Nanobody replacements against a helix-turn-helix transcriptional regulator

The nanobody covers a patch of helices and adjoining loops on a helix-turn-helix transcriptional regulator, where aromatic rings lie among charged and polar side chains. The structures here are modeled, and every statement about binding is a prediction drawn from those models rather than a measurement.

Target sequence: MQHRNLRAEMAREGITMVDLANFLNVRYATVNEKVNGKYRFYYDEALKIKNRFFPNQSLEYLFANDDSQSNTKESESHDYSAVR

Starting nanobody: QVQLQESGGGLVQAGGSLRLSCTTSGRTRALLTMSWFRQAPGEEREFVGAIDLVDDKTDYADSVKGRFTISRDNAKNTFYLQMNSLKTEDTAVYYCAAARLRGTTDSEDYQYWGQGTQVTVSS

In silico complex, binder last:
Amino acid sequence: MQHRNLRAEMAREGITMVDLANFLNVRYATVNEKVNGKYRFYYDEALKIKNRFFPNQSLEYLFANDDSQSNTKESESHDYSAVR
Amino acid sequence: QVQLQESGGGLVQAGGSLRLSCTTSGRTRALLTMSWFRQAPGEEREFVGAIDLVDDKTDYADSVKGRFTISRDNAKNTFYLQMNSLKTEDTAVYYCAAARLRGTTDSEDYQYWGQGTQVTVSS
């Protein structure tokens, strides 16, 4: 649910959730919930964040959810064993 | 961390012009407003003008409107104050300041400050 890549790039560039809140003119709690995937970013919000803070990263990369699925996931015990 | 360095101050006759520069360095992407403040001896620090780094809108104190212009050069990481039609009342130490907030004229909202540059306007 959370935007893992966005958080990684924020850490790399020293951008805080307070900075996003100030930039978007929204409350900190709202940004925190959106970054953690509880609520969605509007498209224009996501585009503003990308263009201002992470111009060299694609929107798809930054706002990818960590929910992605793979075929090996249907064999979860096998996948867990193989990864171990 | 952000570092600000002013330059361009000096002595100028009333009616003259001067351009101040402020060079920025460090992690500047979180900065949303850049401003100039000034302080004359024995006086409180006074807002002069600001530029919003998101939309480039400028705002000026009434005492300098029409005489002072803020601009920037992103390629040089430099922020300018063009001062025209200078008056003896403009004599002060001028400070460049930066905030992680938009649209603020309150000096308490500025987290980063330069050391200041002296402007002296002689009659």

Numbering is sequential along each chain, with no antibody scheme. The target's helices present Arg12, Glu13, Asp19, Asn22, Phe23, Arg52 and Phe53, and its loops add residues such as Gly14, Ile15 and Pro55. The nanobody meets them with its three binding loops, CDR1, CDR2 and CDR3. Each variant is made from and compared with the best design so far, called the parent sequence.

What follows from L31V and D106R, when the backbone of binder Leu31 in CDR1 hydrogen-bonds to target Arg52, and Asp106 in CDR3 has no lasting target contact? Predicted binding is stronger, and both replacements are kept. Val31 retains the backbone bond and Arg106 finds no steady partner, so the contacts do not explain the gain or assign it to either replacement.

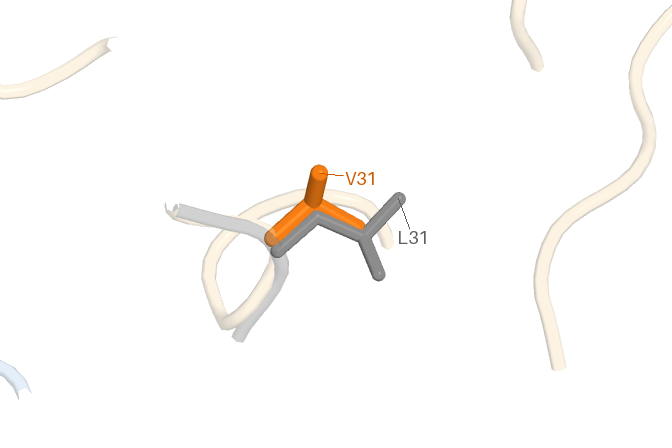
L31V is shown with the old side chain gray and the new one orange; target residues, blue in close-ups, are too distant to appear here. Throughout, dashed lines are the polar contacts of just the one model drawn; some don't hold up in repeat predictions, and the text doesn't count them.

Binder Leu53 in CDR2 only grazes target Arg52, so what does L53R do? The calculation disfavors it. Although binder Arg27 gains packing against target Glu13, the new arginine puts a positive charge beside target Arg52, and repulsion is the likely cost.

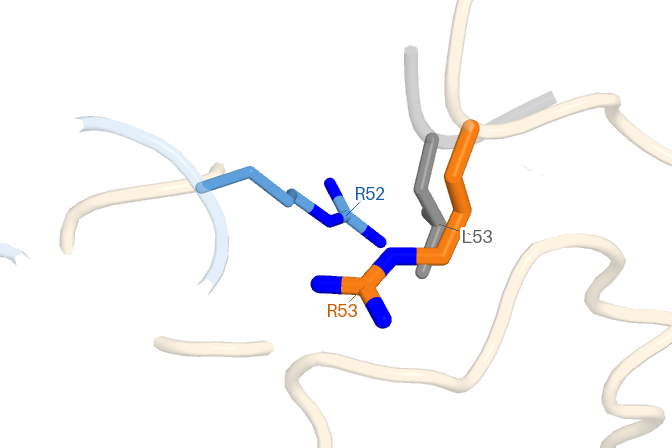
L53R is shown with target Arg52.

How do R27Y, V31E, R100H and R102T fare together? In CDR1, Arg27 brushes target Arg12, Glu13 and Gly14, and Val31 has its backbone bond to target Arg52. In CDR3, Arg100 forms a salt bridge with target Asp19 and a backbone hydrogen bond to Asn22, while Arg102 skims target Asn22 and Phe23. The predicted loss is large, and the model cannot place the nanobody reliably. Losing the salt bridge may contribute, since histidine is shorter and mostly neutral, but the four effects cannot be separated.

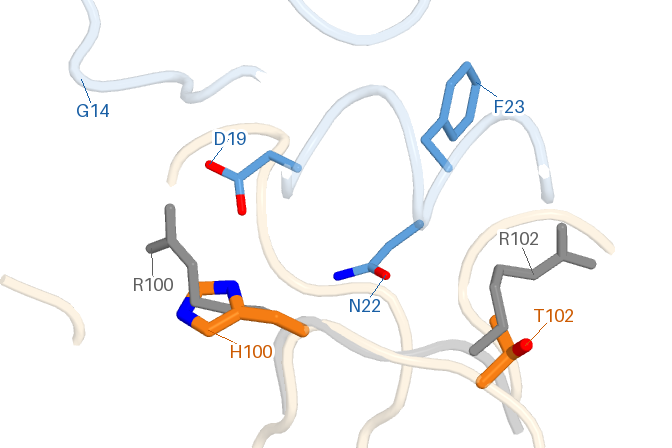
R100H and R102T are laid onto the parent's pose beside target Gly14, Asp19, Asn22 and Phe23.

What if L53D replaces the binder leucine that grazes target Arg52? This brings a predicted gain, and Asp53 joins the parent sequence. It forms a salt bridge with target Arg52, while binder Arg27 gains packing on target Glu13. That packing also appears with L53R, so charge is the better explanation: here a negative side chain is favored over a neutral one, and a neutral one over a positive one.

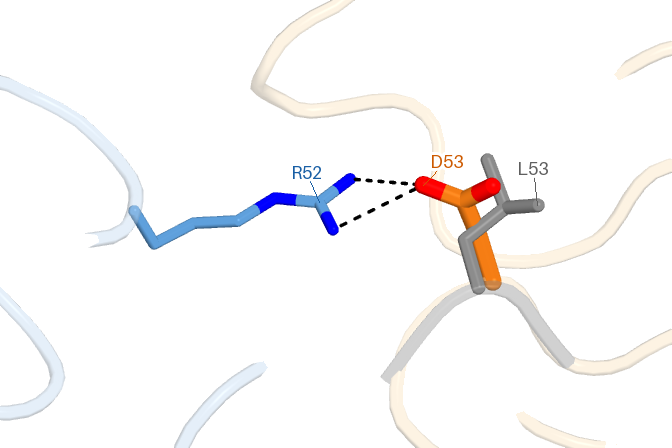
L53D is shown with target Arg52.

Binder Arg27 now hydrogen-bonds to the backbone of target Arg12 and rests against Glu13, while binder Asp53 pairs with target Arg52. What comes of R27Q with D53I? Predicted binding is much weaker. Gln27 and Ile53 hardly reach target Glu13 and Arg52, respectively. A new backbone hydrogen bond from binder Thr28 to target Arg52 apparently cannot make up for the lost interactions.

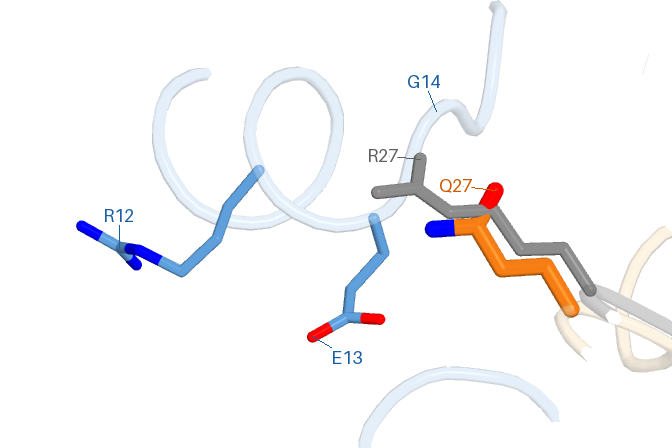
R27Q is shown with target Arg12, Glu13 and Gly14.

Does V31D matter, given that binder Val31 bonds to target Arg52 through its backbone? It is strongly disfavored by the calculation, and no dependable binding arrangement emerges. Aspartate has the same backbone, so the side chain probably matters too, perhaps because a charge is poorly accommodated near target Phe23, Phe53 and the acidic Asp19.

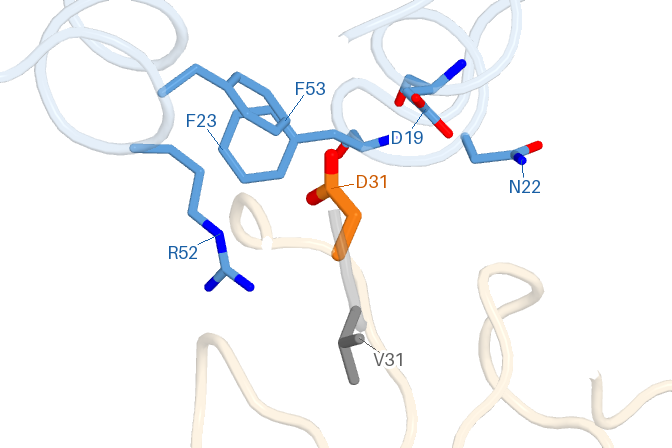
V31D is laid onto the parent's pose among target Asp19, Asn22, Phe23, Arg52 and Phe53.

What is the effect of R27Y and A30F, where binder Arg27 engages target Arg12 and Glu13, and binder Ala30 sits against target Asp19? A large predicted loss follows. Tyr27 only brushes target Glu13 and Ile15, and Phe30 only brushes target Asp19 and Phe53, though binder Arg102 gains packing on target Asn22. The rings may fit poorly where a flexible arginine and a small alanine lie close to the target.

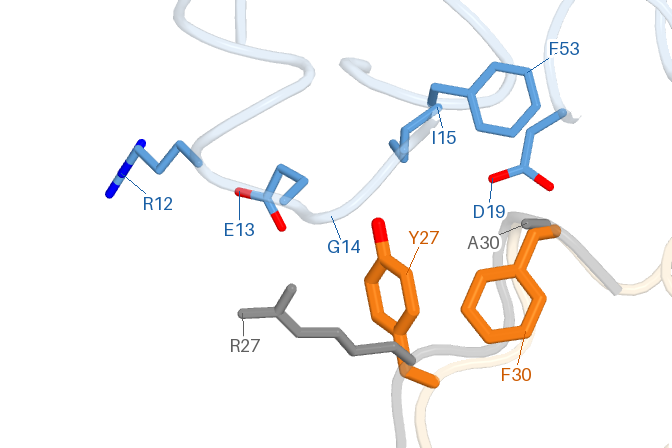
A30F and R27Y are shown with target Arg12, Glu13, Ile15, Asp19 and Phe53.

How does the combination R29W, R100K, L101I and R102K compare? Binder Arg29 lies against target Phe53 and Pro55 and bonds through its backbone to target Arg52. Binder Arg100 holds target Asp19 and Asn22, while Leu101 and Arg102 make glancing contact around target Asn22. Predicted binding is far weaker, with no trustworthy placement of the nanobody. The three CDR3 replacements preserve charge, so shape or the bulky tryptophan could be responsible, but none is tested alone.

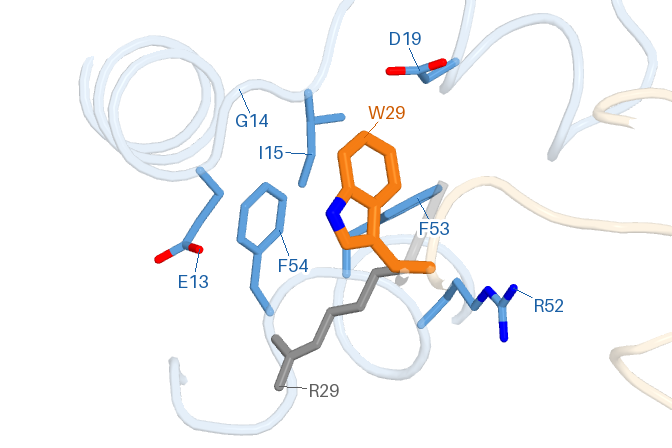
R29W is shown with target Glu13, Ile15, Asp19, Arg52 and Phe53.

What happens when V31Q puts a neutral amide in place of the binder valine whose backbone bonds to target Arg52? The calculation strongly disfavors it and leaves the pose uncertain. Negative charge therefore cannot be the only difficulty at this position. Since leucine and valine both support the interface, a nonpolar side chain seems to suit it.

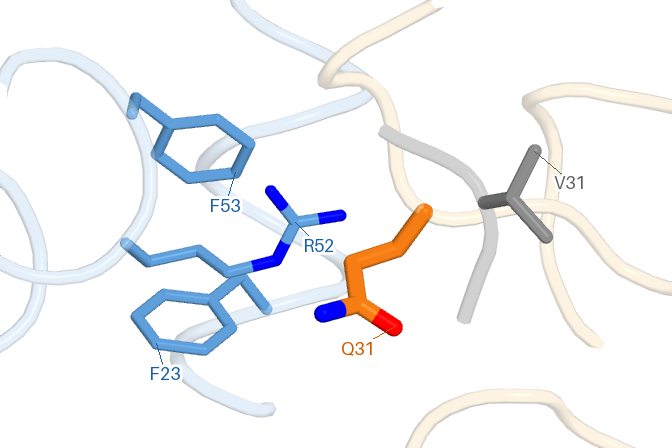
V31Q is shown with target Phe23, Arg52 and Phe53.

What do R29S, D53L, R102Q and S107P do together? Binder Arg29 leans on target Phe53 and Pro55, Asp53 pairs with target Arg52, Arg102 skims target Asn22 and Phe23, and Ser107 has no steady partner. The result is a large predicted loss. Ser29 instead hydrogen-bonds to target Glu13 and meets Ile15, Leu53 cannot form the salt bridge, and Gln102 just reaches target Phe23. Binder Leu32 trades target Asn22 for Arg52 and Phe53, while binder Ala30 loses its packing and Arg100 its backbone bond. This suggests a shift into a poorer overall fit.

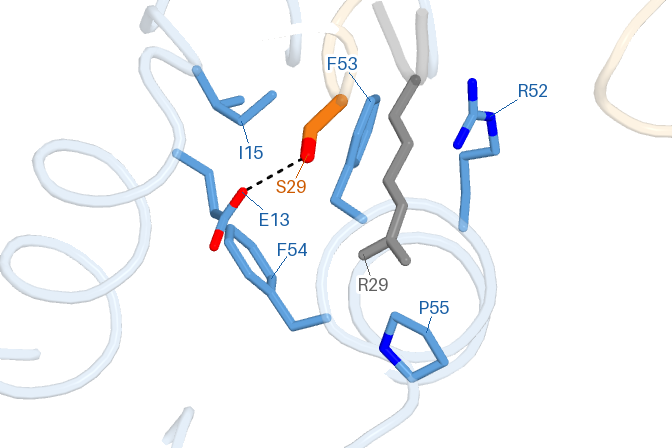
R29S is shown with target Glu13, Ile15, Arg52, Phe53 and Pro55.

Binder Leu101 lightly touches target Asn22, and binder Arg102 does the same to Asn22 and Phe23, so how do L101Y and R102K fare? Predicted binding is much weaker. Tyr101 remains in marginal contact, while Lys102 rests on target Phe23 and hydrogen-bonds to its backbone. These added contacts leave the loss unexplained.

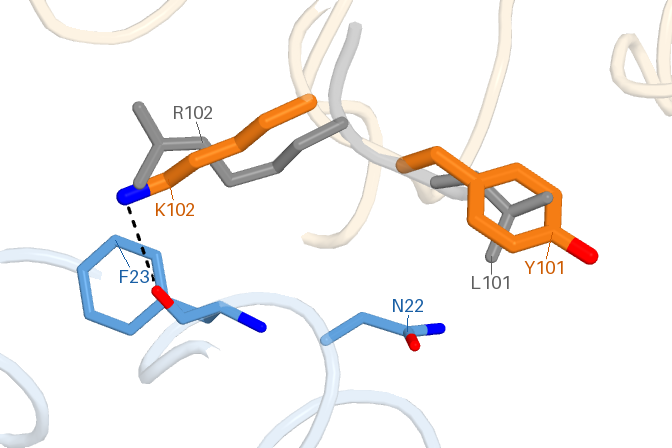
R102K and L101Y are shown with target Asn22 and Phe23.

What follows from R27K and L32S, when binder Arg27 engages target Arg12 and Glu13, and binder Leu32 covers target Asn22 and Phe23? The pair is heavily disfavored by the calculation. Lys27 still meets target Glu13 but lacks the bond to Arg12. Ser32 hydrogen-bonds to target Arg52, which loses its salt bridge with binder Asp53. The packing of binder Ala30 and the backbone bond of Arg100 also go. Removing leucine's nonpolar bulk may unsettle the interface, although R27K could share the blame.

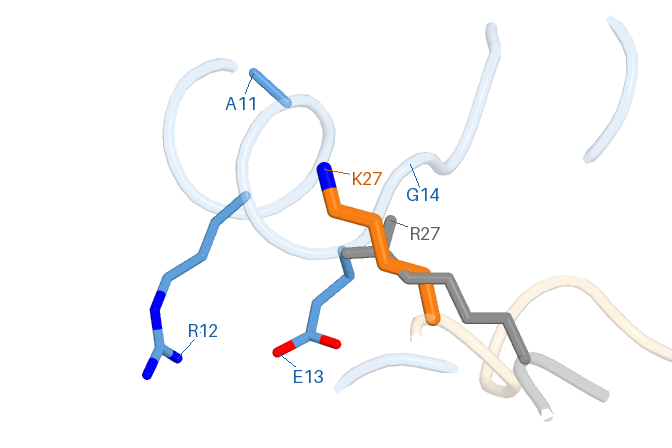
R27K is shown with target Ala11, Arg12, Glu13 and Gly14.

How about T28E and R100S, where binder Thr28 grazes target Arg52 and binder Arg100 bonds to target Asp19 and Asn22? The predicted loss is large, and the model settles on no reliable complex. Serine cannot replace the salt bridge to target Asp19, which is a plausible cause, though the added glutamate may also matter.

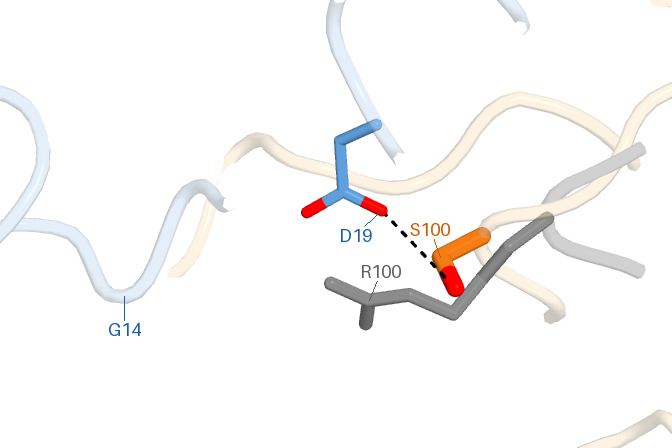
R100S is shown with target Gly14 and Asp19.

What comes of R102Q, G103D, T105R and S107P in CDR3, where Arg102 skims target Asn22 and Phe23 and the other three have no lasting contact? Predicted binding is far weaker. Gln102 only brushes target Asn22, and the others still lack partners. Direct contacts explain little, but proline or the rearranged charges might alter the loop's shape.

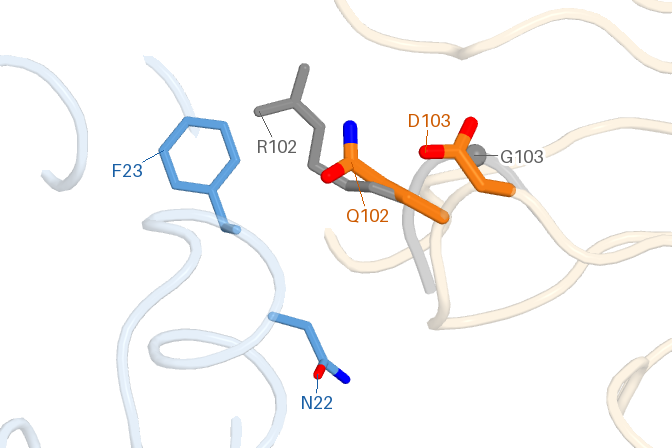
R102Q and G103D are shown with target Asn22 and Phe23.

What if R102Q and G103D come with D52N and D55T in CDR2? Of the binder residues replaced, only Arg102 makes even light steady contact, at target Asn22 and Phe23. This variant is favored by the calculation, and all four replacements enter the parent sequence. Gln102 hydrogen-bonds to the backbones of target Asn22 and Phe23, a role that suits its amide, while the other three make no steady contact. Those bonds may help, but they are absent from the earlier variants carrying R102Q, so they seem to depend on the accompanying replacements.

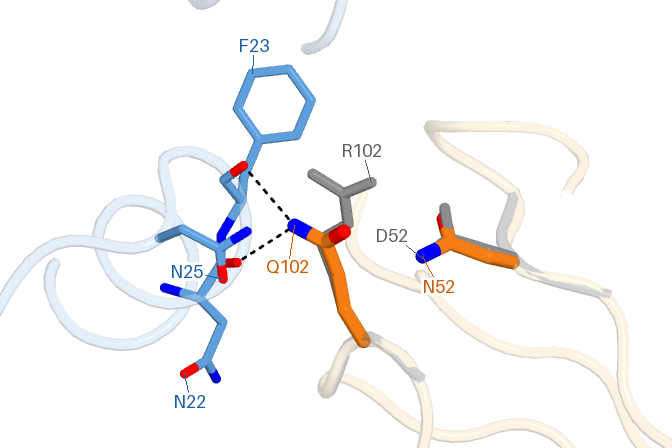
R102Q and D52N are shown with target Asn22, Phe23 and Asn25.

How do R29F, D53L, T105R and R106D compare with this parent sequence? Binder Arg29 hydrogen-bonds to target Arg52 and the backbone of Phe53 while lying against Phe53 and Pro55. Binder Asp53 has its salt bridge, and Thr105 and Arg106 have no steady partners. The outcome is a large predicted loss. Phe29 keeps the backbone bond to target Arg52 and the packing on Phe53, but loses the other hydrogen bond and the Pro55 contact. Binder Leu53 scarcely reaches target Arg52. These lost interactions probably contribute, though the CDR3 replacements cannot be ruled out.

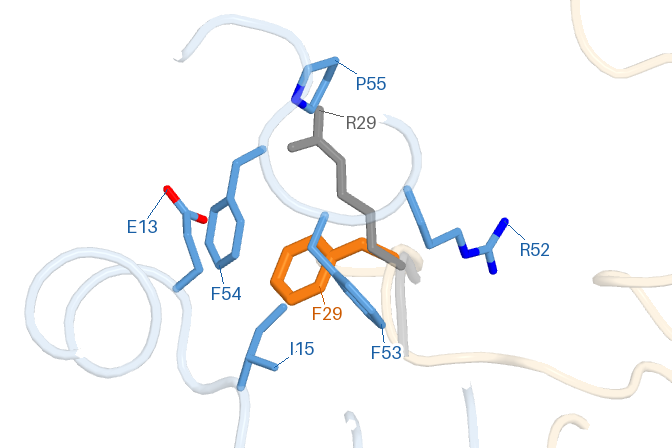
R29F is shown with target Glu13, Ile15, Arg52, Phe53 and Pro55.

The best design overall carries L31V, D52N, L53D, D55T, R102Q, G103D and D106R. Its predicted binding is much stronger than that of the starting nanobody, and its interface is modeled with moderate confidence.

Final sequence: QVQLQESGGGLVQAGGSLRLSCTTSGRTRAVLTMSWFRQAPGEEREFVGAINDVTDKTDYADSVKGRFTISRDNAKNTFYLQMNSLKTEDTAVYYCAAARLQDTTRSEDYQYWGQGTQVTVSS

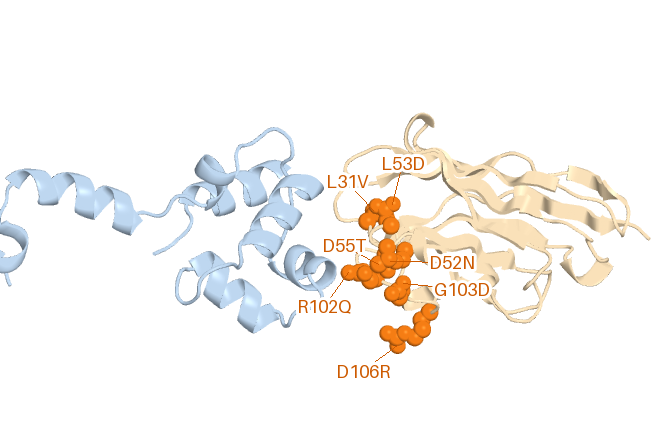
The whole final complex shows the target in pale blue and the binder in pale orange, with side chains that differ from the start as orange spheres.

Against this target, the predictions favor a binder that complements the charges around the aromatic patch. The clearest case is aspartate at binder position 53, facing target Arg52. Arginine at position 100 pairs with target Asp19, and glutamine at 102 can bond to the target backbone at Asn22 and Phe23 in a suitable sequence context. In CDR1, the favored pattern is Arg27 beside target Glu13, Arg29 across target Phe53 and Pro55, a small Ala30 against target Asp19, and a nonpolar residue at 31. Binder Leu32 and Val54 supply nonpolar cover for target Phe23.

The predictions disfavor arginine at binder position 53 and aspartate or glutamine at 31, each tested alone. They also disfavor every variant that replaces binder Arg27, Arg29, Ala30, Leu32, Arg100 or Leu101, or puts proline at 107, although that evidence comes only from combined replacements.